# Side-chain replacements in a minibinder against a Eubacteriales nucleotidyltransferase

The starting design was a 94-residue minibinder that laid its first and fourth helices against a nucleotidyltransferase family protein from Eubacteriales.

Target sequence: MAQIYSINQLRDLVSPVAKQFGVKRVYVFGSYGRKEATAKSDLDLRIDAGNIRSLFELADFRLTLEERLAMPVDVVTSDIDDRRFLKTISSDEVLLYAEQ

Starting binder: SRSFVQKLLAVLLLFVRMLARRGYPRLFERGLKAFRSVFSLAEEGKSEEYVVGKVEEAFRELAKDVRENVDDPRERAQILSVINRALEDVRENQ

Predicted starting complex, target first:
């Protein structure tokens, strides 16, 4: 059965993976950030990449999250995405993880 | 653990989705078609070398499309820079 995660569940599931990959911060946006998620929703994440240095590492991070959450995940970063897009999602963002 | 081909296809898809987020739905559609074609070849059991070549070809065709369809020179350069990173990463991880 398709699952709709709470923000606290997302924090619990995302944080170990973000720590493993040395990601600096992770925010959720989109339908989850707006509290409009359905069973069909993708998980939309924006990250401050930290130790992720290559597109292969970024892809590996996304695939690892998809496996842990059993749902499609999209990852956005300032390295590859437009500043205008990043600005449009800023009002929807909810912090999931920050490195200490 | 994930194979090199799995990671490479995931890189192509990341790029293709970025095109949609930057407001280029026609480029996204072309990229997605290319992704599905290469994904199918990988599922058919084509060699790693063959699939890598097809992904590189897909990136070169997308670069051509970006040059022809992205008018803003700064945005065009930024998108082409991502393609160049992807192709460099292929060489470094092969």
């Amino acid at each position: 059965m398709a699952q709709i995660y709470s923000i606290n569940q997302l924090r619990d599931l995302v944080s170990p993976v973000a720590k493993q990959f040395g990601v600096k911060r992770v925010y959720v946006f989109g339908s989850y950030g707006r509290k409009e998620a359905t069973a069909k929703s993708d998980l939309d994440l924006r990250i401050d990449a930290g130790n992720i240095r290559s597109l292969f590492e970024l892809a590996d991070f996304r695939l690892t999250l998809e496996e842990r959450l059993a749902m499609p995940v999209d990852v956005v970063t300032s390295d590859i995405d437009d500043r205008r897009f990043l600005k449009t999602i800023s009002s929807d963002e909810v912090l999931l993880y920050a490195e200490q | 653990s994930r194979s090199f081909v799995q990671k490479l296809l995931a890189v192509l898809l990341l790029f293709v989705r970025m095109l949609a987020r930057r407001g280029y739905p026609r480029l996204f559609e072309r990229g997605l078609k290319a992704f599905r074609s290469v994904f199918s070849l990988a599922e058919e059991g084509k060699s790693e070398e063959y699939v890598v070549g097809k992904v590189e070809e897909a990136f070169r065709e997308l670069a051509k499309d970006v040059r022809e369809n992205v008018d803003d020179p700064r945005e065009r350069a930024q998108i082409l820079s991502v393609i160049n990173r992807a192709l460099e990463d292929v060489r470094e991880n092969q």

All structures and binding changes described here are computational predictions, not experimental observations.

Binder F4, K7, L8, V11, D89, V90 and N93 gathered around target F56, while binder L14 rested against target L58 and A59. Charged contacts flanked this hydrophobic patch. Binder R2 formed salt bridges with target D60 and E67, and binder R17, R21 and R22 engaged target D74, D81 and D82. Each variant was compared with the working design, the best sequence up to that point. Residues belong to the binder unless labelled as the target's.

## A10G + M18R + V82L + D89E

Predicted binding was weaker. G10 lost alanine's packing against target L63. R18 paired with target D74 and D81, while R21 lost target D81 and V76, suggesting competition between the arginines. L82 still met target I80, and the longer E89 added a hydrogen bond to the target F56 backbone. New contacts thus did not guarantee a net gain.

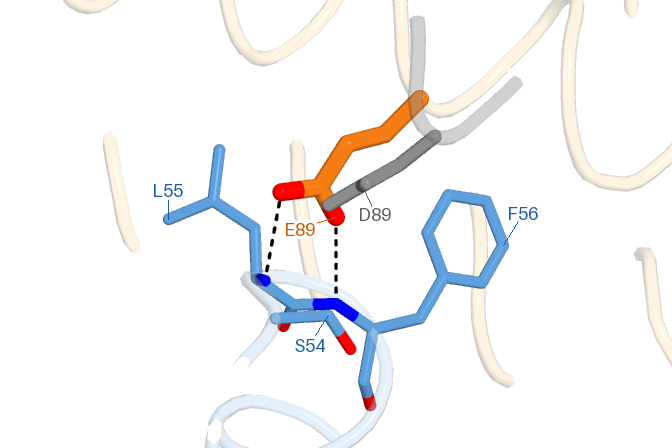
D89E beside target S54, L55 and F56, with the old side chain gray, the new one orange and target residues blue. The close-ups each come from a single predicted structure, whose polar contacts are dashed; only those that persist from model to model count as bonds in the text.

## L14I + M18R + R21K + D89N

These replacements were predicted to weaken binding greatly, and no reliable pose emerged. R21 had bridged target D74 and D81 while lying against target V76 and F85. Lysine keeps the charge but lacks the flat guanidinium group that may suit this site, although the other replacements could also have contributed.

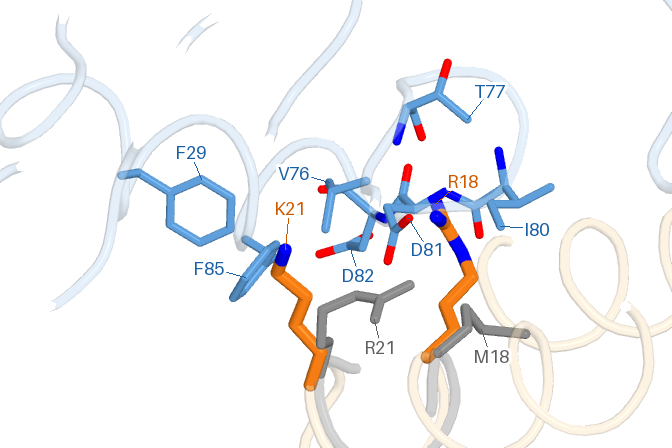
R21K + M18R, laid onto the earlier pose, near target V76, I80, D81 and F85.

## R2L + A10L

Predicted binding was much weaker, and the binder could not be placed with confidence. Leucine cannot reproduce R2's salt bridges or its hydrogen bond to target T64. L10 may also have crowded target L63, where alanine had fitted.

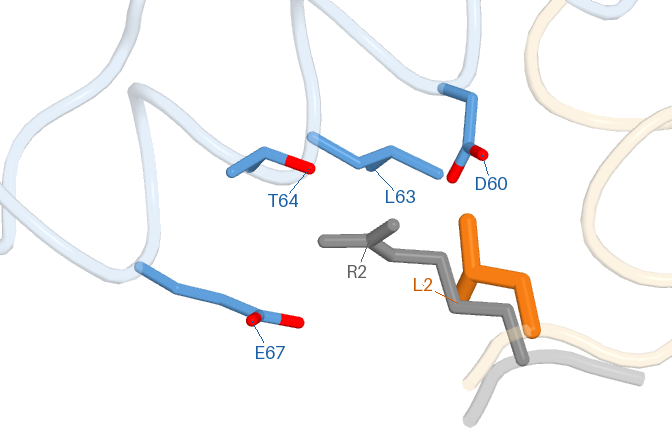
R2L, laid onto the earlier pose, with target D60, L63, T64 and E67.

## K7R + A86F

Predicted binding was essentially unchanged. R7 kept contact with target F56 and gained a salt bridge to target D60. F86 reached target F56, whereas alanine had only grazed target L55. The added contacts brought no clear benefit, and the starting sequence remained the working design.

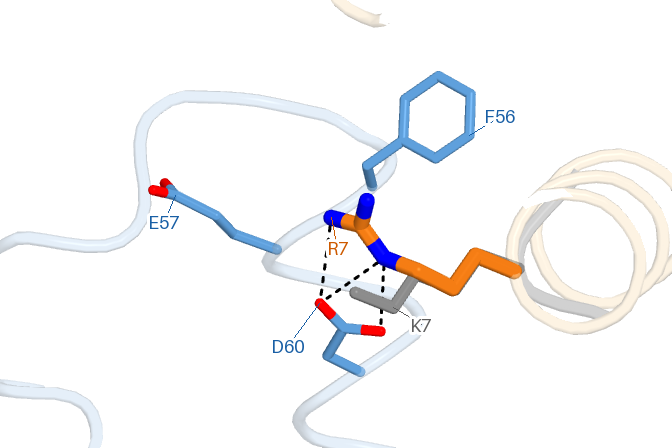
K7R with target F56, E57 and D60.

## R22F + D89E

This pair was predicted to strengthen binding and entered the working design. F22 gave up arginine's salt bridge to target D82 and hydrogen bond to target I80. Instead it lay against target D81 and D82, and its backbone hydrogen-bonded to target R84.

E89 contacted target S54, L55 and F56 and hydrogen-bonded to the backbone at both target L55 and F56. Exposed amides at the start of a helix suit a carboxylate, and glutamate's extra reach may have helped. However, D89E had made the same contacts in the unfavorable first variant, so neither replacement could be credited alone.

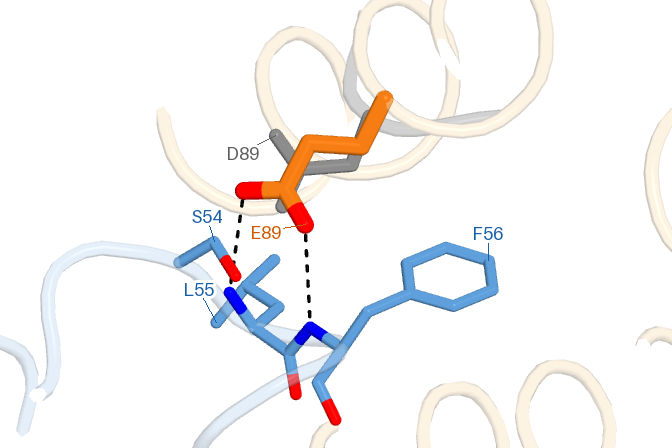
D89E with target S54, L55 and F56.

## K7I + R21H

The model predicted much weaker binding and gave no dependable pose. Isoleucine removed the salt bridge that K7 made with target D60 in the new working design. Histidine, shorter than arginine and mostly neutral, probably could not span target D74 and D81.

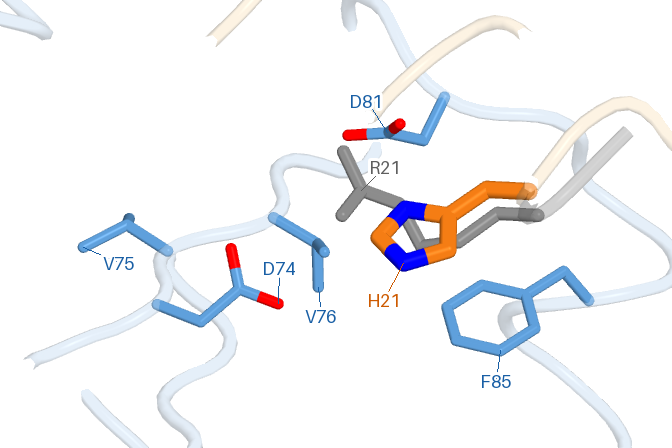
R21H with target D74, V76, D81 and F85.

## R2L + M18G

Binding was predicted to weaken sharply, leaving the pose uncertain. R2L again removed the charge facing target D60 and E67. Glycine eliminated the side chain that had touched target I80 and may have destabilized helix 1.

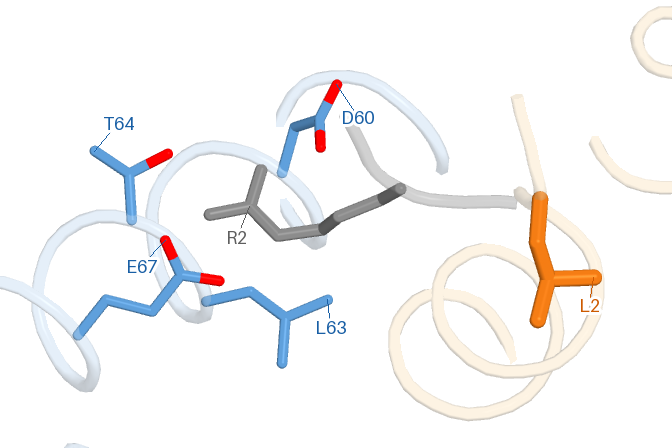
R2L, overlaid on the earlier pose, beside target D60, L63, T64 and E67.

## F4H + A10K + F22L + E75A

Predicted binding was far weaker. The binder adopted a different pose in which none of the replaced residues held a steady target contact. F4 had met target F56, A10 target L63, F22 target D81 and D82, and E75 target R84, so the losses spanned the interface.

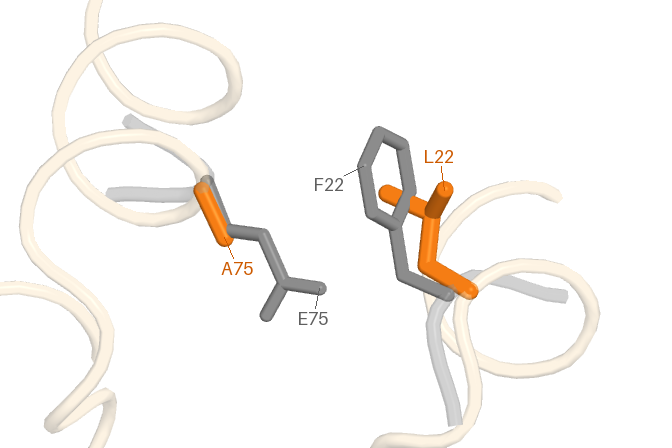
F22L + E75A, with the old binder laid onto the new pose and no target residue close enough to draw.

## L14F + R21E + A86S + E89P

This combination was predicted to weaken binding greatly, with no reliable placement. R21E put a negative charge where target D74 and D81 had met a positive one. Proline removed E89's hydrogen-bonding carboxylate and could have distorted helix 4, while F14 may have been too bulky beside target L58.

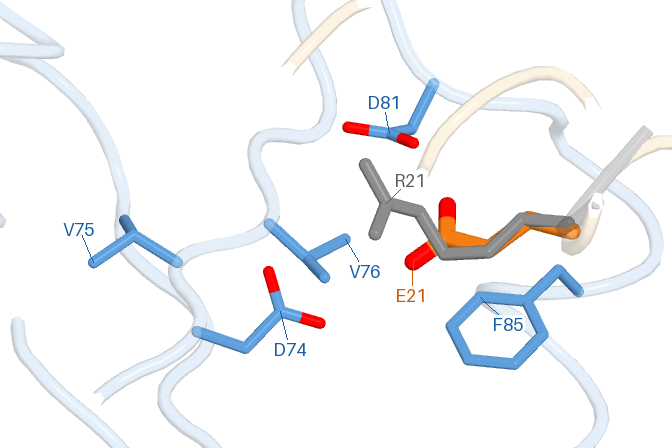
R21E, laid onto the earlier pose, with target D74, V76, D81 and F85.

## K7R + A10R + F22Y + A86N

Much weaker binding was predicted, and the pose was unresolved. K7R had been tolerated alongside A86F, which pointed toward the other replacements. A long arginine in alanine's place against target L63 was a plausible cause, but no contacts were available to support this.

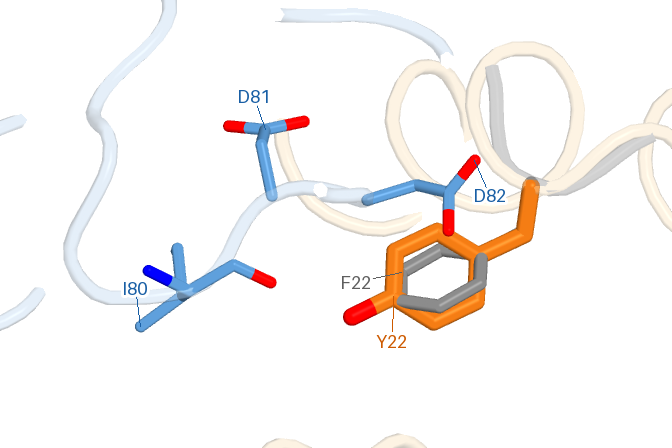
F22Y, laid onto the earlier pose, with target I80, D81 and D82.

## F22L + P25R + D65A + I79L

Predicted binding was weaker. L22 did not maintain phenylalanine's contacts with target D81, D82 and R84, and the other replaced positions had no steady target contact before or after. Losing the ring may have mattered, despite a new salt bridge between binder D72 and target R84.

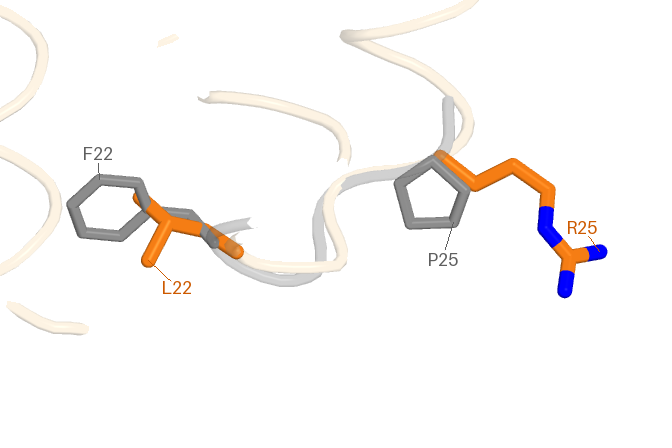
F22L + P25R, with the old binder laid onto the new pose and no target residue within drawing range.

## R2N + K7V + R21K + R85Y

Predicted binding fell steeply, and no trustworthy pose remained. N2 and V7 both removed positive charge near target D60, and K21 shortened the side chain facing target D74 and D81. Tyrosine may also have been unable to replace R85's hydrogen bond to the target R53 backbone.

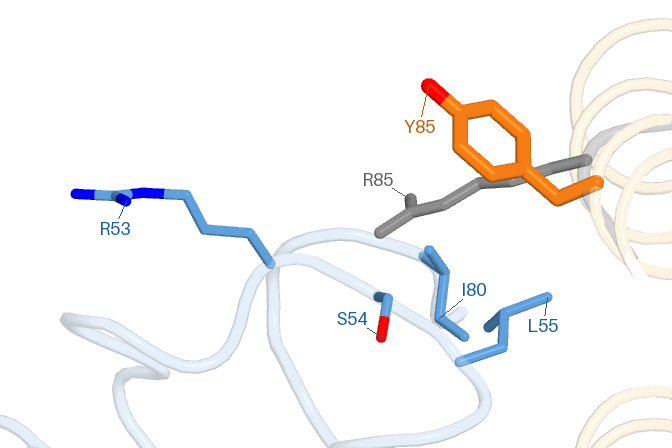
R85Y, laid onto the earlier pose, with target R53, S54, L55 and I80.

## R2I + F22R

The pair was predicted to make binding much weaker. I2 still touched target L63 but lost the polar contacts with target D60, T64 and E67, suggesting that packing alone was insufficient there. R22 recovered its hydrogen bond to target I80 but not its original salt bridge. Elsewhere, E89 lost its hold on target L55.

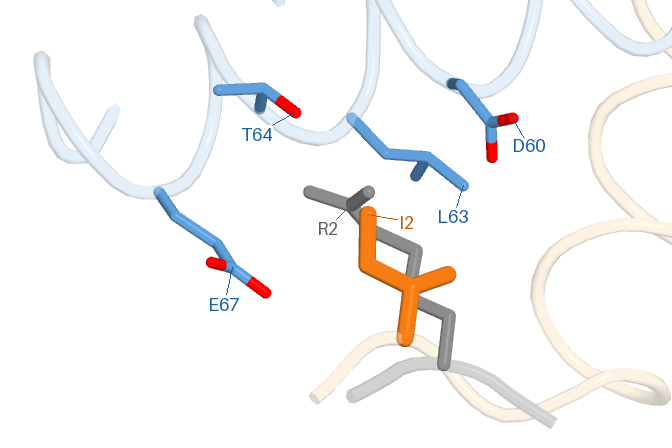
R2I with target D60, L63, T64 and E67.

## K7L + L13Y + E44R + E75D

Predicted binding was stronger, and this variant became the working design. L7 lay against target F56 and D60 without lysine's salt bridge, so that bridge appeared dispensable. Y13 packed against target R62, which leucine had only brushed, and L14 regained contact with target A59.

Leucine suits an aromatic neighbor, and a tyrosine ring offers arginine a broad surface, so either could have helped. R44 made no steady target contact. D75, like E75, paired with target R84 while sitting near the like-charged target D82. No individual contribution was isolated.

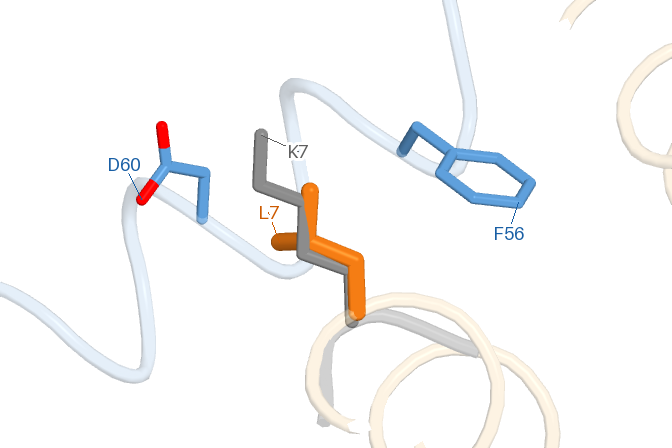
K7L with target F56 and D60.

## M18I + R21F

These replacements were predicted to weaken binding severely and yielded no credible pose. Phenylalanine could not supply R21's salt bridges, and branched isoleucine may have fitted less well than flexible methionine against target I80 and D81.

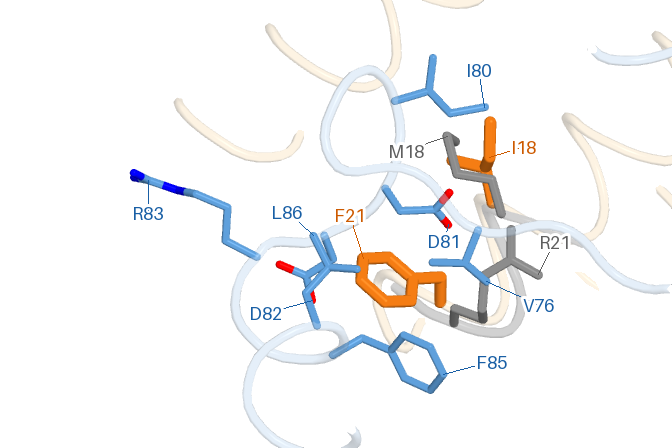
M18I + R21F, laid onto the earlier pose, near target V76, I80, D81 and F85.

## R2Q + L14E

Predicted binding was much weaker, and the pose changed. Q2 held none of arginine's contacts. E14 met target F56 instead of target L58 and A59, perhaps because burying a carboxylate against those nonpolar residues was too costly.

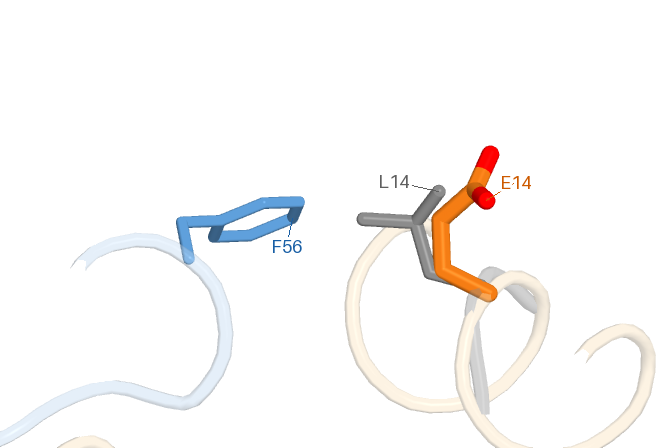
L14E near target F56, with the old binder laid onto the new pose.

## Y13Q + R21M + F22H + R85M

The prediction was for far weaker binding. M21 preserved packing against target V76 and F85 but lost the salt bridges. Similarly, M85 kept target L55 but lost the hydrogen bond to target R53. Q13 traded packing for a hydrogen bond with target R62, and H22 still touched target D82. With so much packing retained, the arginines' lost polar contacts offered a likely explanation.

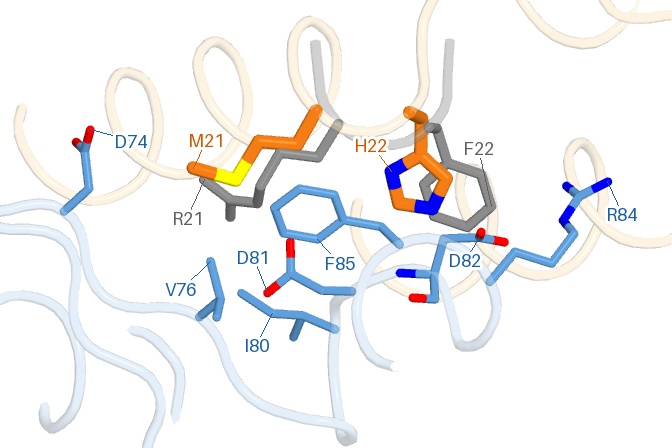
R21M + F22H with target D74, V76, D81, D82 and F85.

## K7L + L13Y + R22F + E44R + E75D + D89E

The best design carried these six replacements. Its predicted binding was much stronger than that of the starting design, and its interface was modelled with confidence.

Final binder: SRSFVQLLLAVLYLFVRMLARFGYPRLFERGLKAFRSVFSLAERGKSEEYVVGKVEEAFRELAKDVRENVDDPRDRAQILSVINRALEEVRENQ

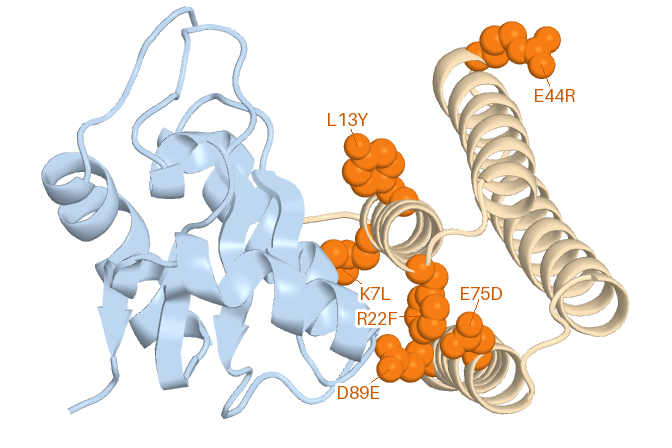
The final complex, with the target pale blue, the binder pale orange and side chains differing from the start as orange spheres.

The predictions favored a hydrophobic center flanked by arginines. F4, L7, L8 and V11 covered target F56, L14 met target L58 and A59, and the small A10 fitted against target L63. On one side, R2 engaged target D60 and E67. On the other, R17 and R21 engaged target D74, with R21 also reaching target D81. The favored combinations added aromatic rings at positions 13 and 22, against target R62 and D82, and a glutamate at 89 that, with R85, hydrogen-bonded to the backbone between target R53 and F56.

Every variant that replaced R2, A10, L14 or R21 had weaker predicted binding, even with lysine at 21, although each also carried other replacements. The predictions therefore favor keeping both arginines and avoiding bulk or glycine at 10, charge at 14 and proline at 89.